# Fitting a minibinder to an ASCH domain

How does a small protein hold on to a surface where greasy side chains sit beside charged and polar loops? Burying hydrocarbon is generally favorable, but every polar group stripped of water needs a new partner. That is the problem posed by this site on an ASCH domain-containing protein from Streptomyces.

Target sequence: MILSELDVRALTIRQPWAALIACGVKPVENRSWPLPASFSGPLLIHAGMRDDADGWRALRAEPRSTDRTTAQVDYGAIIAVAMNVTCHRDTGCCRDRWGEPGVWHWVLDDVRRLPEPISATGRLKLWTPEPEAASAALAVPQSTG

Starting minibinder, 63 residues: MKVKGLTPELEKKVLEYAKIVKESKNPPTFGEIFDEVEKIVASGKLSLKQKRVIALLVYIGVN

Co-folded model of the target and the binder:
Amino acid sequence: MILSELDVRALTIRQPWAALIACGVKPVENRSWPLPASFSGPLLIHAGMRDDADGWRALRAEPRSTDRTTAQVDYGAIIAVAMNVTCHRDTGCCRDRWGEPGVWHWVLDDVRRLPEPISATGRLKLWTPEPEAASAALAVPQSTG
Amino acid sequence: MKVKGLTPELEKKVLEYAKIVKESKNPPTFGEIFDEVEKIVASGKLSLKQKRVIALLVYIGVN
């Protein structure tokens, strides 16, 4: 694999959602804007520095339970890679997969948690990571235990 | 589990609880886990953020 030829992008997601994505519990990310049609992955999952306060409250009321393997909760770091991503507008779908009404559903596929987080400053929307960080994230195929 | 402020003693108690959760036929919701974590770590000086992170780790799984 020639890493320098991949079109690698990153998306910043606030906790608690970044952790749920990284461990595979939450396969759909909700955004008011669509994924560019020319991009389908790899997408680096970046945990932002700030919490989503409404998100933590929503999680406390969440009726679903889950049984997953070991995970970490990180801030300000790349924590996972979705090897494939597709996008569609909500049509009443994805409710069982954390999809919300009235937004774009970014369906994250083949999500691999990094064994160690890679510190990085997040940026708005879909952003281009530093080449070294992208190379490091994609070079570690043992992201699960 | 890597949470600042979590002593080895409290970590052991949290991990014992996490095992009960993992093995439960009726696994609790995040809210139920958060409430129990608060009781377990009551003797510590942990912030709301630290307690939330601990509860999330229990919810999504720890080894």

All structures and binding effects here are model predictions, and experiments might disagree. Each candidate mutates the working design, the best binder so far. Target residues are labelled as such, and all others belong to the binder.

## The helical face

Leu57Ser + Tyr59Asp is predicted to hinder binding. In helix 3, Leu57 lies against target Gln72 and Val73, while Tyr59 meets target Leu20, Ser65 and Thr66. The small polar replacements leave no reliable pose, plausibly because they bury less nonpolar surface.

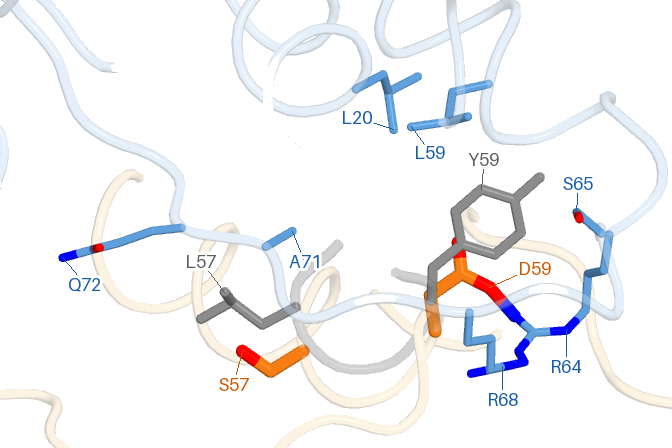
Tyr59Asp and Leu57Ser, with old side chains in gray, new ones in orange, and target residues including Leu20, Arg64 and Gln72 in blue. Here and below, any dashes link polar atoms that lie close in one sampled model; the text goes by what most predictions agree on, which may be fewer bonds.

With Phe34Trp + Arg52Glu + Asn63Ser, predicted binding goes down. The original residues touch target Arg60, Trp56 and Thr70, respectively. A bigger ring, a reversed charge and a shorter terminal side chain arrive together, and the uncertain structure cannot separate their effects.

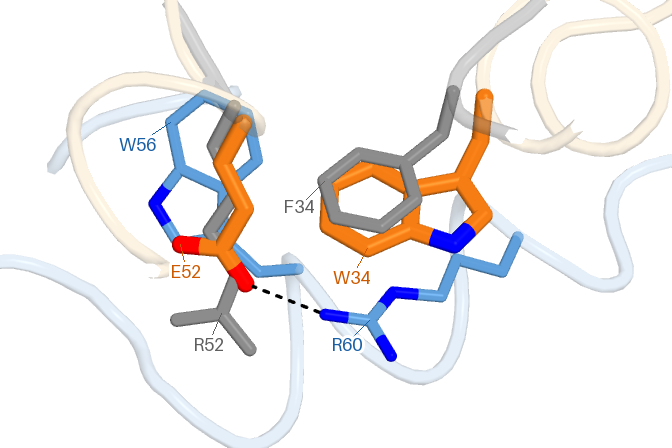
Arg52Glu and Phe34Trp with target Trp56 and Arg60.

The Thr29Ile + Phe30Leu + Leu56Phe candidate is one to drop, with weaker modelled binding. Thr29 touches target Pro63, while Phe30 in helix 2 and Leu56 in helix 3 share target Trp56. No convincing complex emerges, suggesting that greasiness alone cannot replace shape.

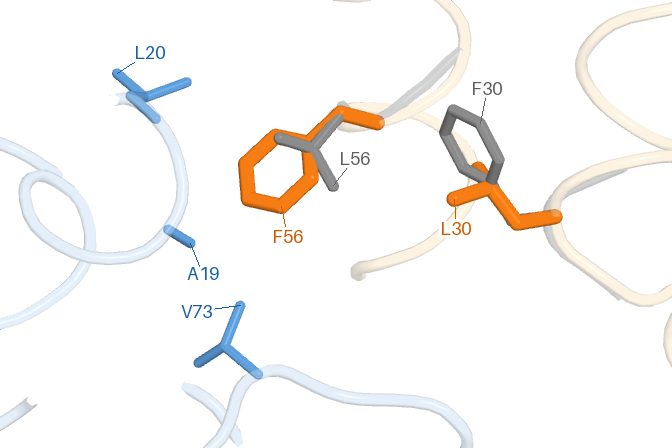
Leu56Phe and Phe30Leu with target Ala19, Leu20 and Val73, the old binder overlaid on the new pose.

Leu46Phe + Leu57Ile is predicted to bind far more tightly, and becomes the working design. Position 57 stays hydrophobic, keeping target Val73 and trading target Gln72 for Ala71. Position 46 has no lasting target contact before or after. Elsewhere, Pro28 and Thr29 gain hydrogen bonds to the target backbone at Arg64 and Arg60, while Tyr59 loses its bond to target Arg64. This reseating may explain the gain, but neither mutation can claim it alone.

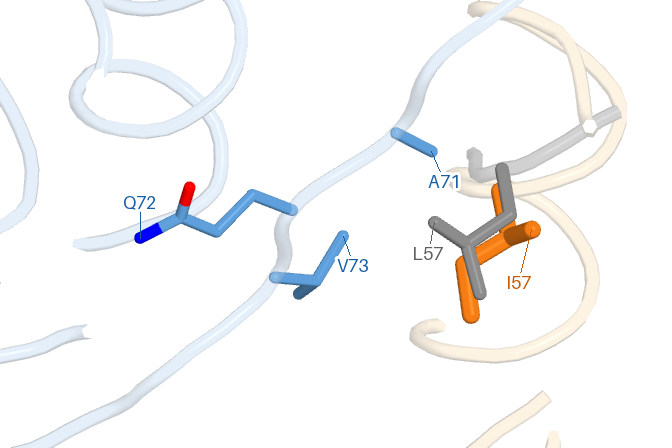
Leu57Ile with target Ala71, Gln72 and Val73.

## The entrance to helix 2

In silico, Phe30Leu + Ile57Asn looks like a major downgrade. Phe30 nestles against target Trp56, Leu59 and Arg60, and Ile57 against target Ala71 and Val73. Removing the ring and introducing an amide probably weakens the packing, though the resulting pose is uncertain.

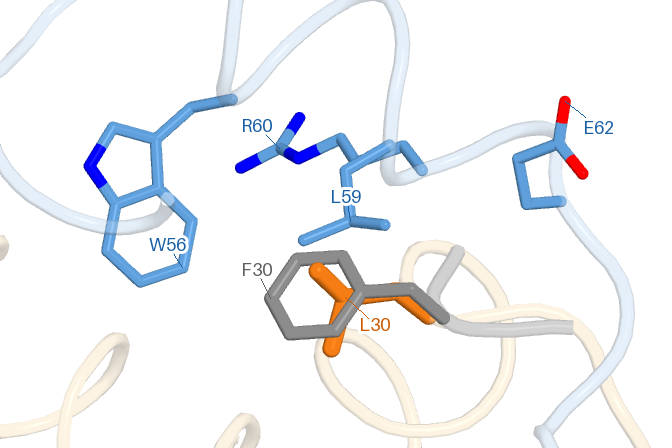
Phe30Leu with target Trp56, Leu59, Arg60 and Glu62.

For this binder, Pro27Lys + Thr29Ser + Phe30Ser greatly hinders predicted binding. This stretch normally follows the target from Arg60 to Arg64, but the mutant cannot be placed reliably. Serine retains threonine's hydroxyl yet cannot replace a phenyl ring, making position 30 a reasonable suspect.

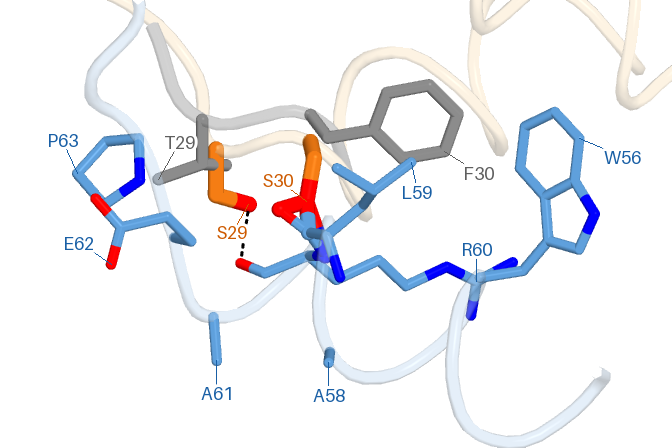
Phe30Ser and Thr29Ser with target residues including Trp56, Arg60 and Glu62.

## The tip of helix 3

With Leu56Val + Val58Trp + Ile60Phe, computed binding falls sharply. The binder adopts a different pose: position 56 leaves target Pro16, Trp56 and Val73 for target Leu59 and Trp98, and Trp58 finds no steady partner. Phe60 keeps target Leu20 but loses target Ala19 and Cys23, perhaps because a ring is too bulky there.

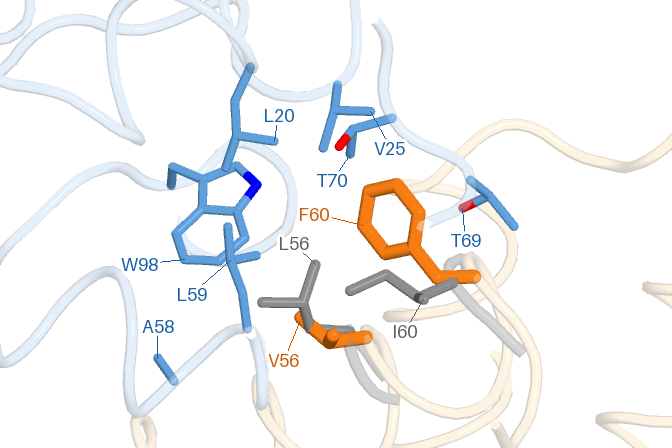
Ile60Phe and Leu56Val with target residues including Leu20, Val25 and Trp98, the old binder overlaid on the new pose.

Pro27Lys + Ile57Gln + Ile60Leu is a keeper, predicted to bind better, and becomes the working design. Lys27 forms a salt bridge with target Asp67, despite sitting near the positive target Arg64. Leu60 preserves contact with target Ala19, Leu20, Cys23 and Ala71, while Gln57 only grazes the target. The new charge pair may outweigh that looser fit.

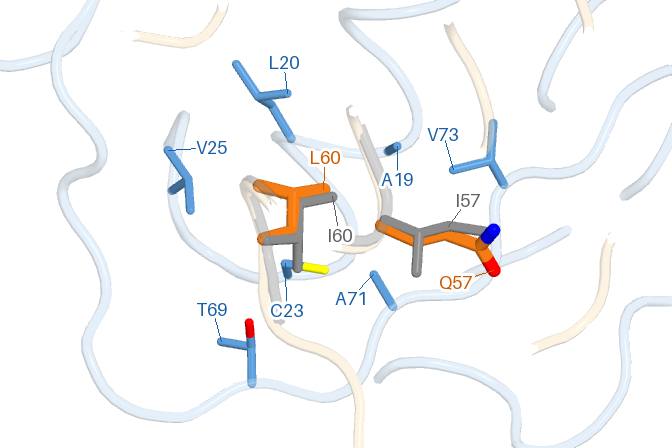
Ile60Leu and Ile57Gln with target residues including Leu20, Cys23 and Val73.

Gln57Ile + Leu60Ile + Val62Pro binds more tightly still in the model, and is carried forward. The restored Ile57 meets target Thr70 and Gln72, and Ile60 reaches from target Ala19, Leu20 and Cys23 to target Arg68, Thr69 and Thr70. Lys2 and Gly61 gain backbone hydrogen bonds with target Ala71 and Thr70, respectively. Pro62 makes little contact, so it may act by stiffening the tail.

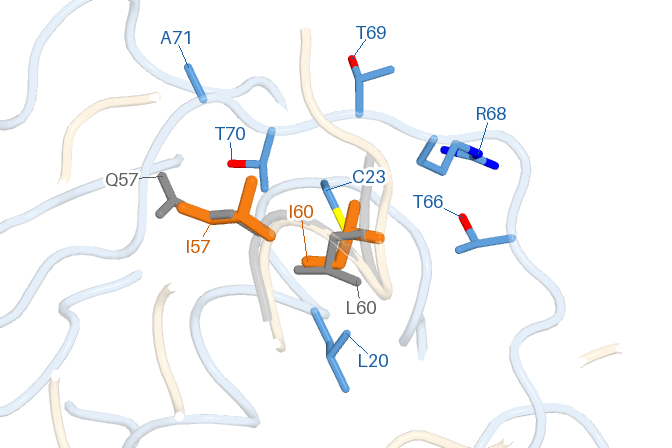
Leu60Ile and Gln57Ile with target residues including Leu20, Cys23 and Thr70.

Checked computationally, Tyr59Asp + Ile60Val looks like a severe downgrade. Tyr59 rests against target Leu20, Leu59, Pro63 and Arg64 and hydrogen-bonds to the target backbone. Aspartate would put charge into this partly greasy space while valine trims the neighboring contact, which could explain why no dependable pose remains.

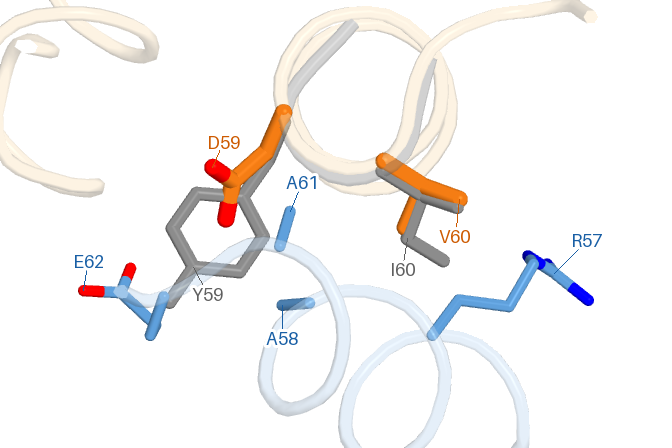
Ile60Val and Tyr59Asp with target Arg57, Ala58, Ala61 and Glu62, the old binder overlaid on the new pose.

## Backbone contacts and charged side chains

Pro28Leu + Arg52Asn is predicted to be binding-neutral, so the working design stays. Leu28 keeps the backbone hydrogen bond to target Arg64, and Asn52 still touches target Trp56. Neither contact seems to require the original side chain.

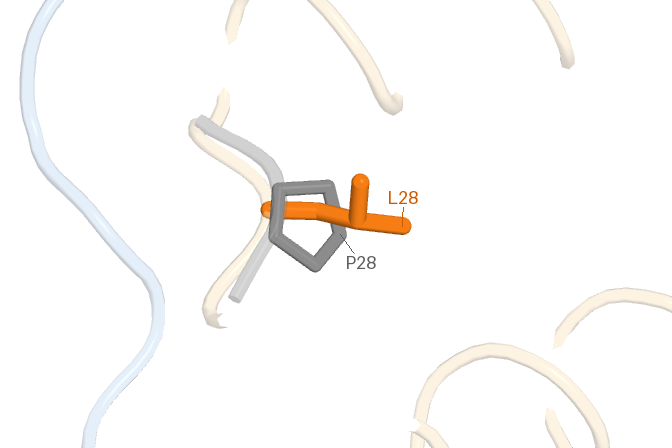
Pro28Leu, with no target residue near enough to draw.

With Thr29Ser + Gly31Asp + Asp35Glu, expected binding drops steeply. All the original residues engage target Arg60: Thr29 and Gly31 hydrogen-bond to its backbone, and Asp35 pairs with its charge. The mutant has no trustworthy pose, hinting that close fit matters more here than extra negative charge.

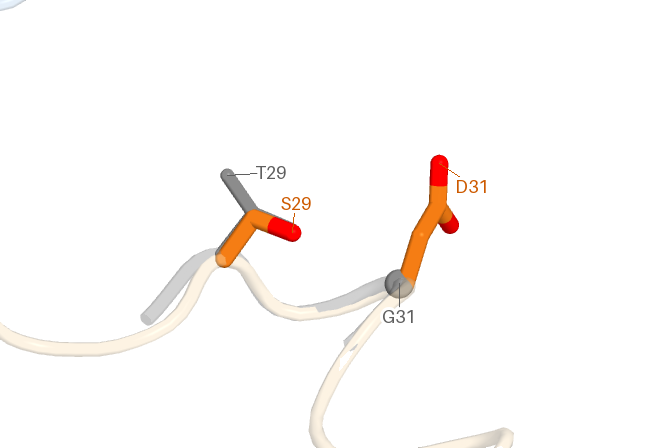
Thr29Ser and Gly31Asp, the old binder overlaid on the new pose, with no target residue in drawing range.

## Along helix 3

Phe34Ile + Val53Ala + Ile57Glu is one to discard, with much weaker predicted binding. Position 34 still skims target Arg60, and Ala53 still reaches target Val73. Glu57, however, gives up target Thr70 and Gln72, and Leu56 loses target Pro16. The cost of burying a carboxylate may contribute.

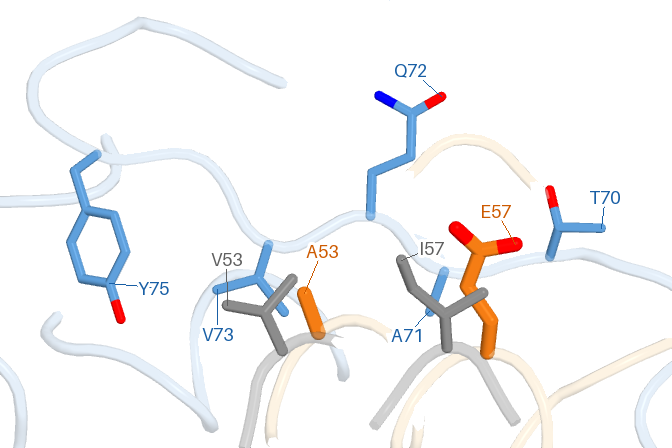
Ile57Glu and Val53Ala with target residues including Thr70, Gln72 and Val73.

Ile57Asn + Tyr59Trp is modelled to bind less tightly than the working design. Trp59 extends to target Val25, Ser65 and Trp98, and Asn57 hydrogen-bonds to the backbone of target Ala71, but Lys2 lets go of target Ala71 and Gln72. These mixed changes do not clearly explain the loss.

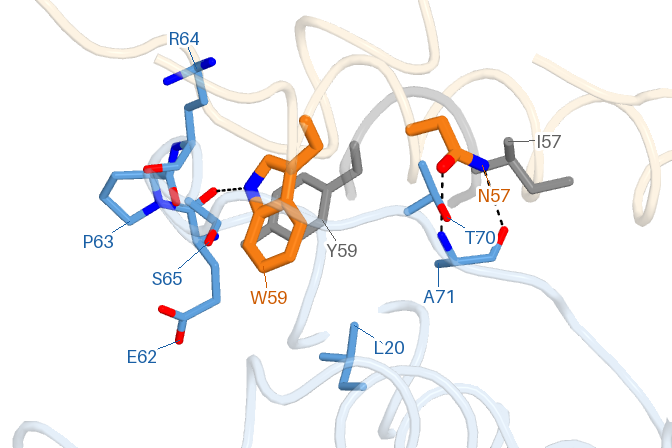
Tyr59Trp and Ile57Asn with target residues including Leu20, Ser65 and Ala71.

In silico, Pro28Tyr + Leu56Trp + Asn63Gln looks like a large downgrade. Tyr28 keeps its backbone bond, but Trp56 abandons target Pro16 and Trp56 and spreads toward target Ala19, Leu20 and Cys23. Gln63 loses the hydrogen bond to target Thr69, and Lys2 again detaches. The bulky indole may be displacing better contacts.

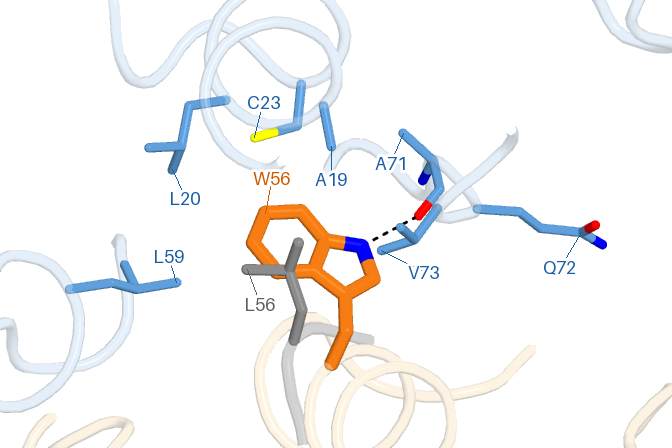
Leu56Trp with target residues including Ala19, Leu20, Cys23 and Val73.

## Around the target's Trp56

Thr29Asn + Phe30Leu + Gly61Trp strongly hinders predicted binding. It alters Thr29 beside the target's loop, removes the ring against target Trp56, and adds bulk where Gly61 bonds to target Thr70. Lost packing and crowding are both plausible, but the modelled complex is too uncertain to tell.

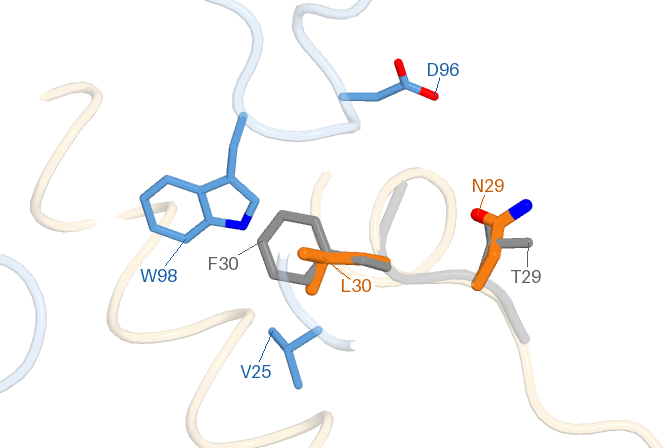
Phe30Leu and Thr29Asn with target Val25, Asp96 and Trp98, the old binder overlaid on the new pose.

With Lys22Glu + Phe30Met + Leu56His, computed binding plunges. Lys22 in helix 1 only brushes target Arg64, whereas Phe30 and Leu56 both lean on target Trp56. Flexible methionine and polar histidine probably suit that patch poorly, and no credible pose results.

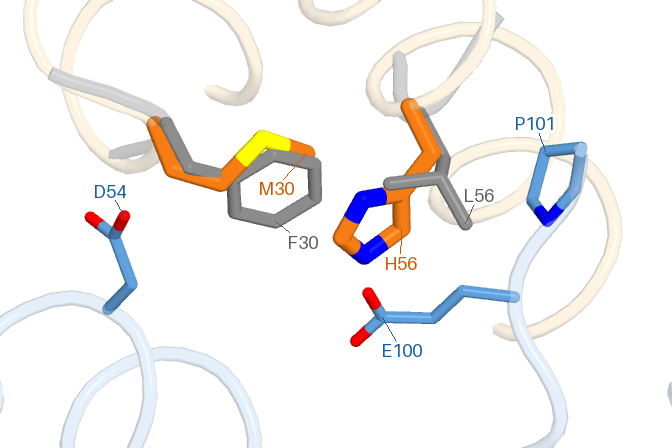
Leu56His and Phe30Met with target Asp54, Glu100 and Pro101, the old binder overlaid on the new pose.

## What this target wants

The best design comes from the Gln57Ile + Leu60Ile + Val62Pro candidate. It differs from the start by Pro27Lys + Leu46Phe + Leu57Ile + Val62Pro and is predicted to bind far better, with a confidently modelled interface.

Final sequence: MKVKGLTPELEKKVLEYAKIVKESKNKPTFGEIFDEVEKIVASGKFSLKQKRVIALIVYIGPN

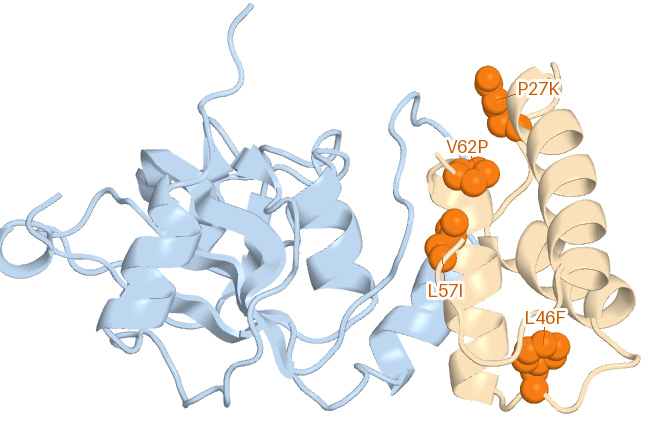
The final complex, with the target pale blue, the binder pale orange, and side chains that differ from the start as orange spheres.

The predictions favor a closely fitted hydrophobic center, although mutations always come in groups, so individual preferences are inferences. Aromatic Phe30 and medium-sized Leu56 meet target Trp56, Tyr59 combines ring packing with hydrogen bonding, and isoleucine or leucine at 60 covers target Ala19, Leu20 and Cys23. Isoleucine suits position 57, though glutamine also appears in an improved candidate.

Around that center, the models favor hydrogen bonds to the target backbone from Lys2, residues 28 to 31 and Gly61, plus Asp35 paired with target Arg60. Positions 28 and 52 appear to tolerate some change. The predictions argue against removing the ring at 30, putting acids at 57 or 59, adding bulky rings at 56 or 60, and replacing the glycines at 31 and 61.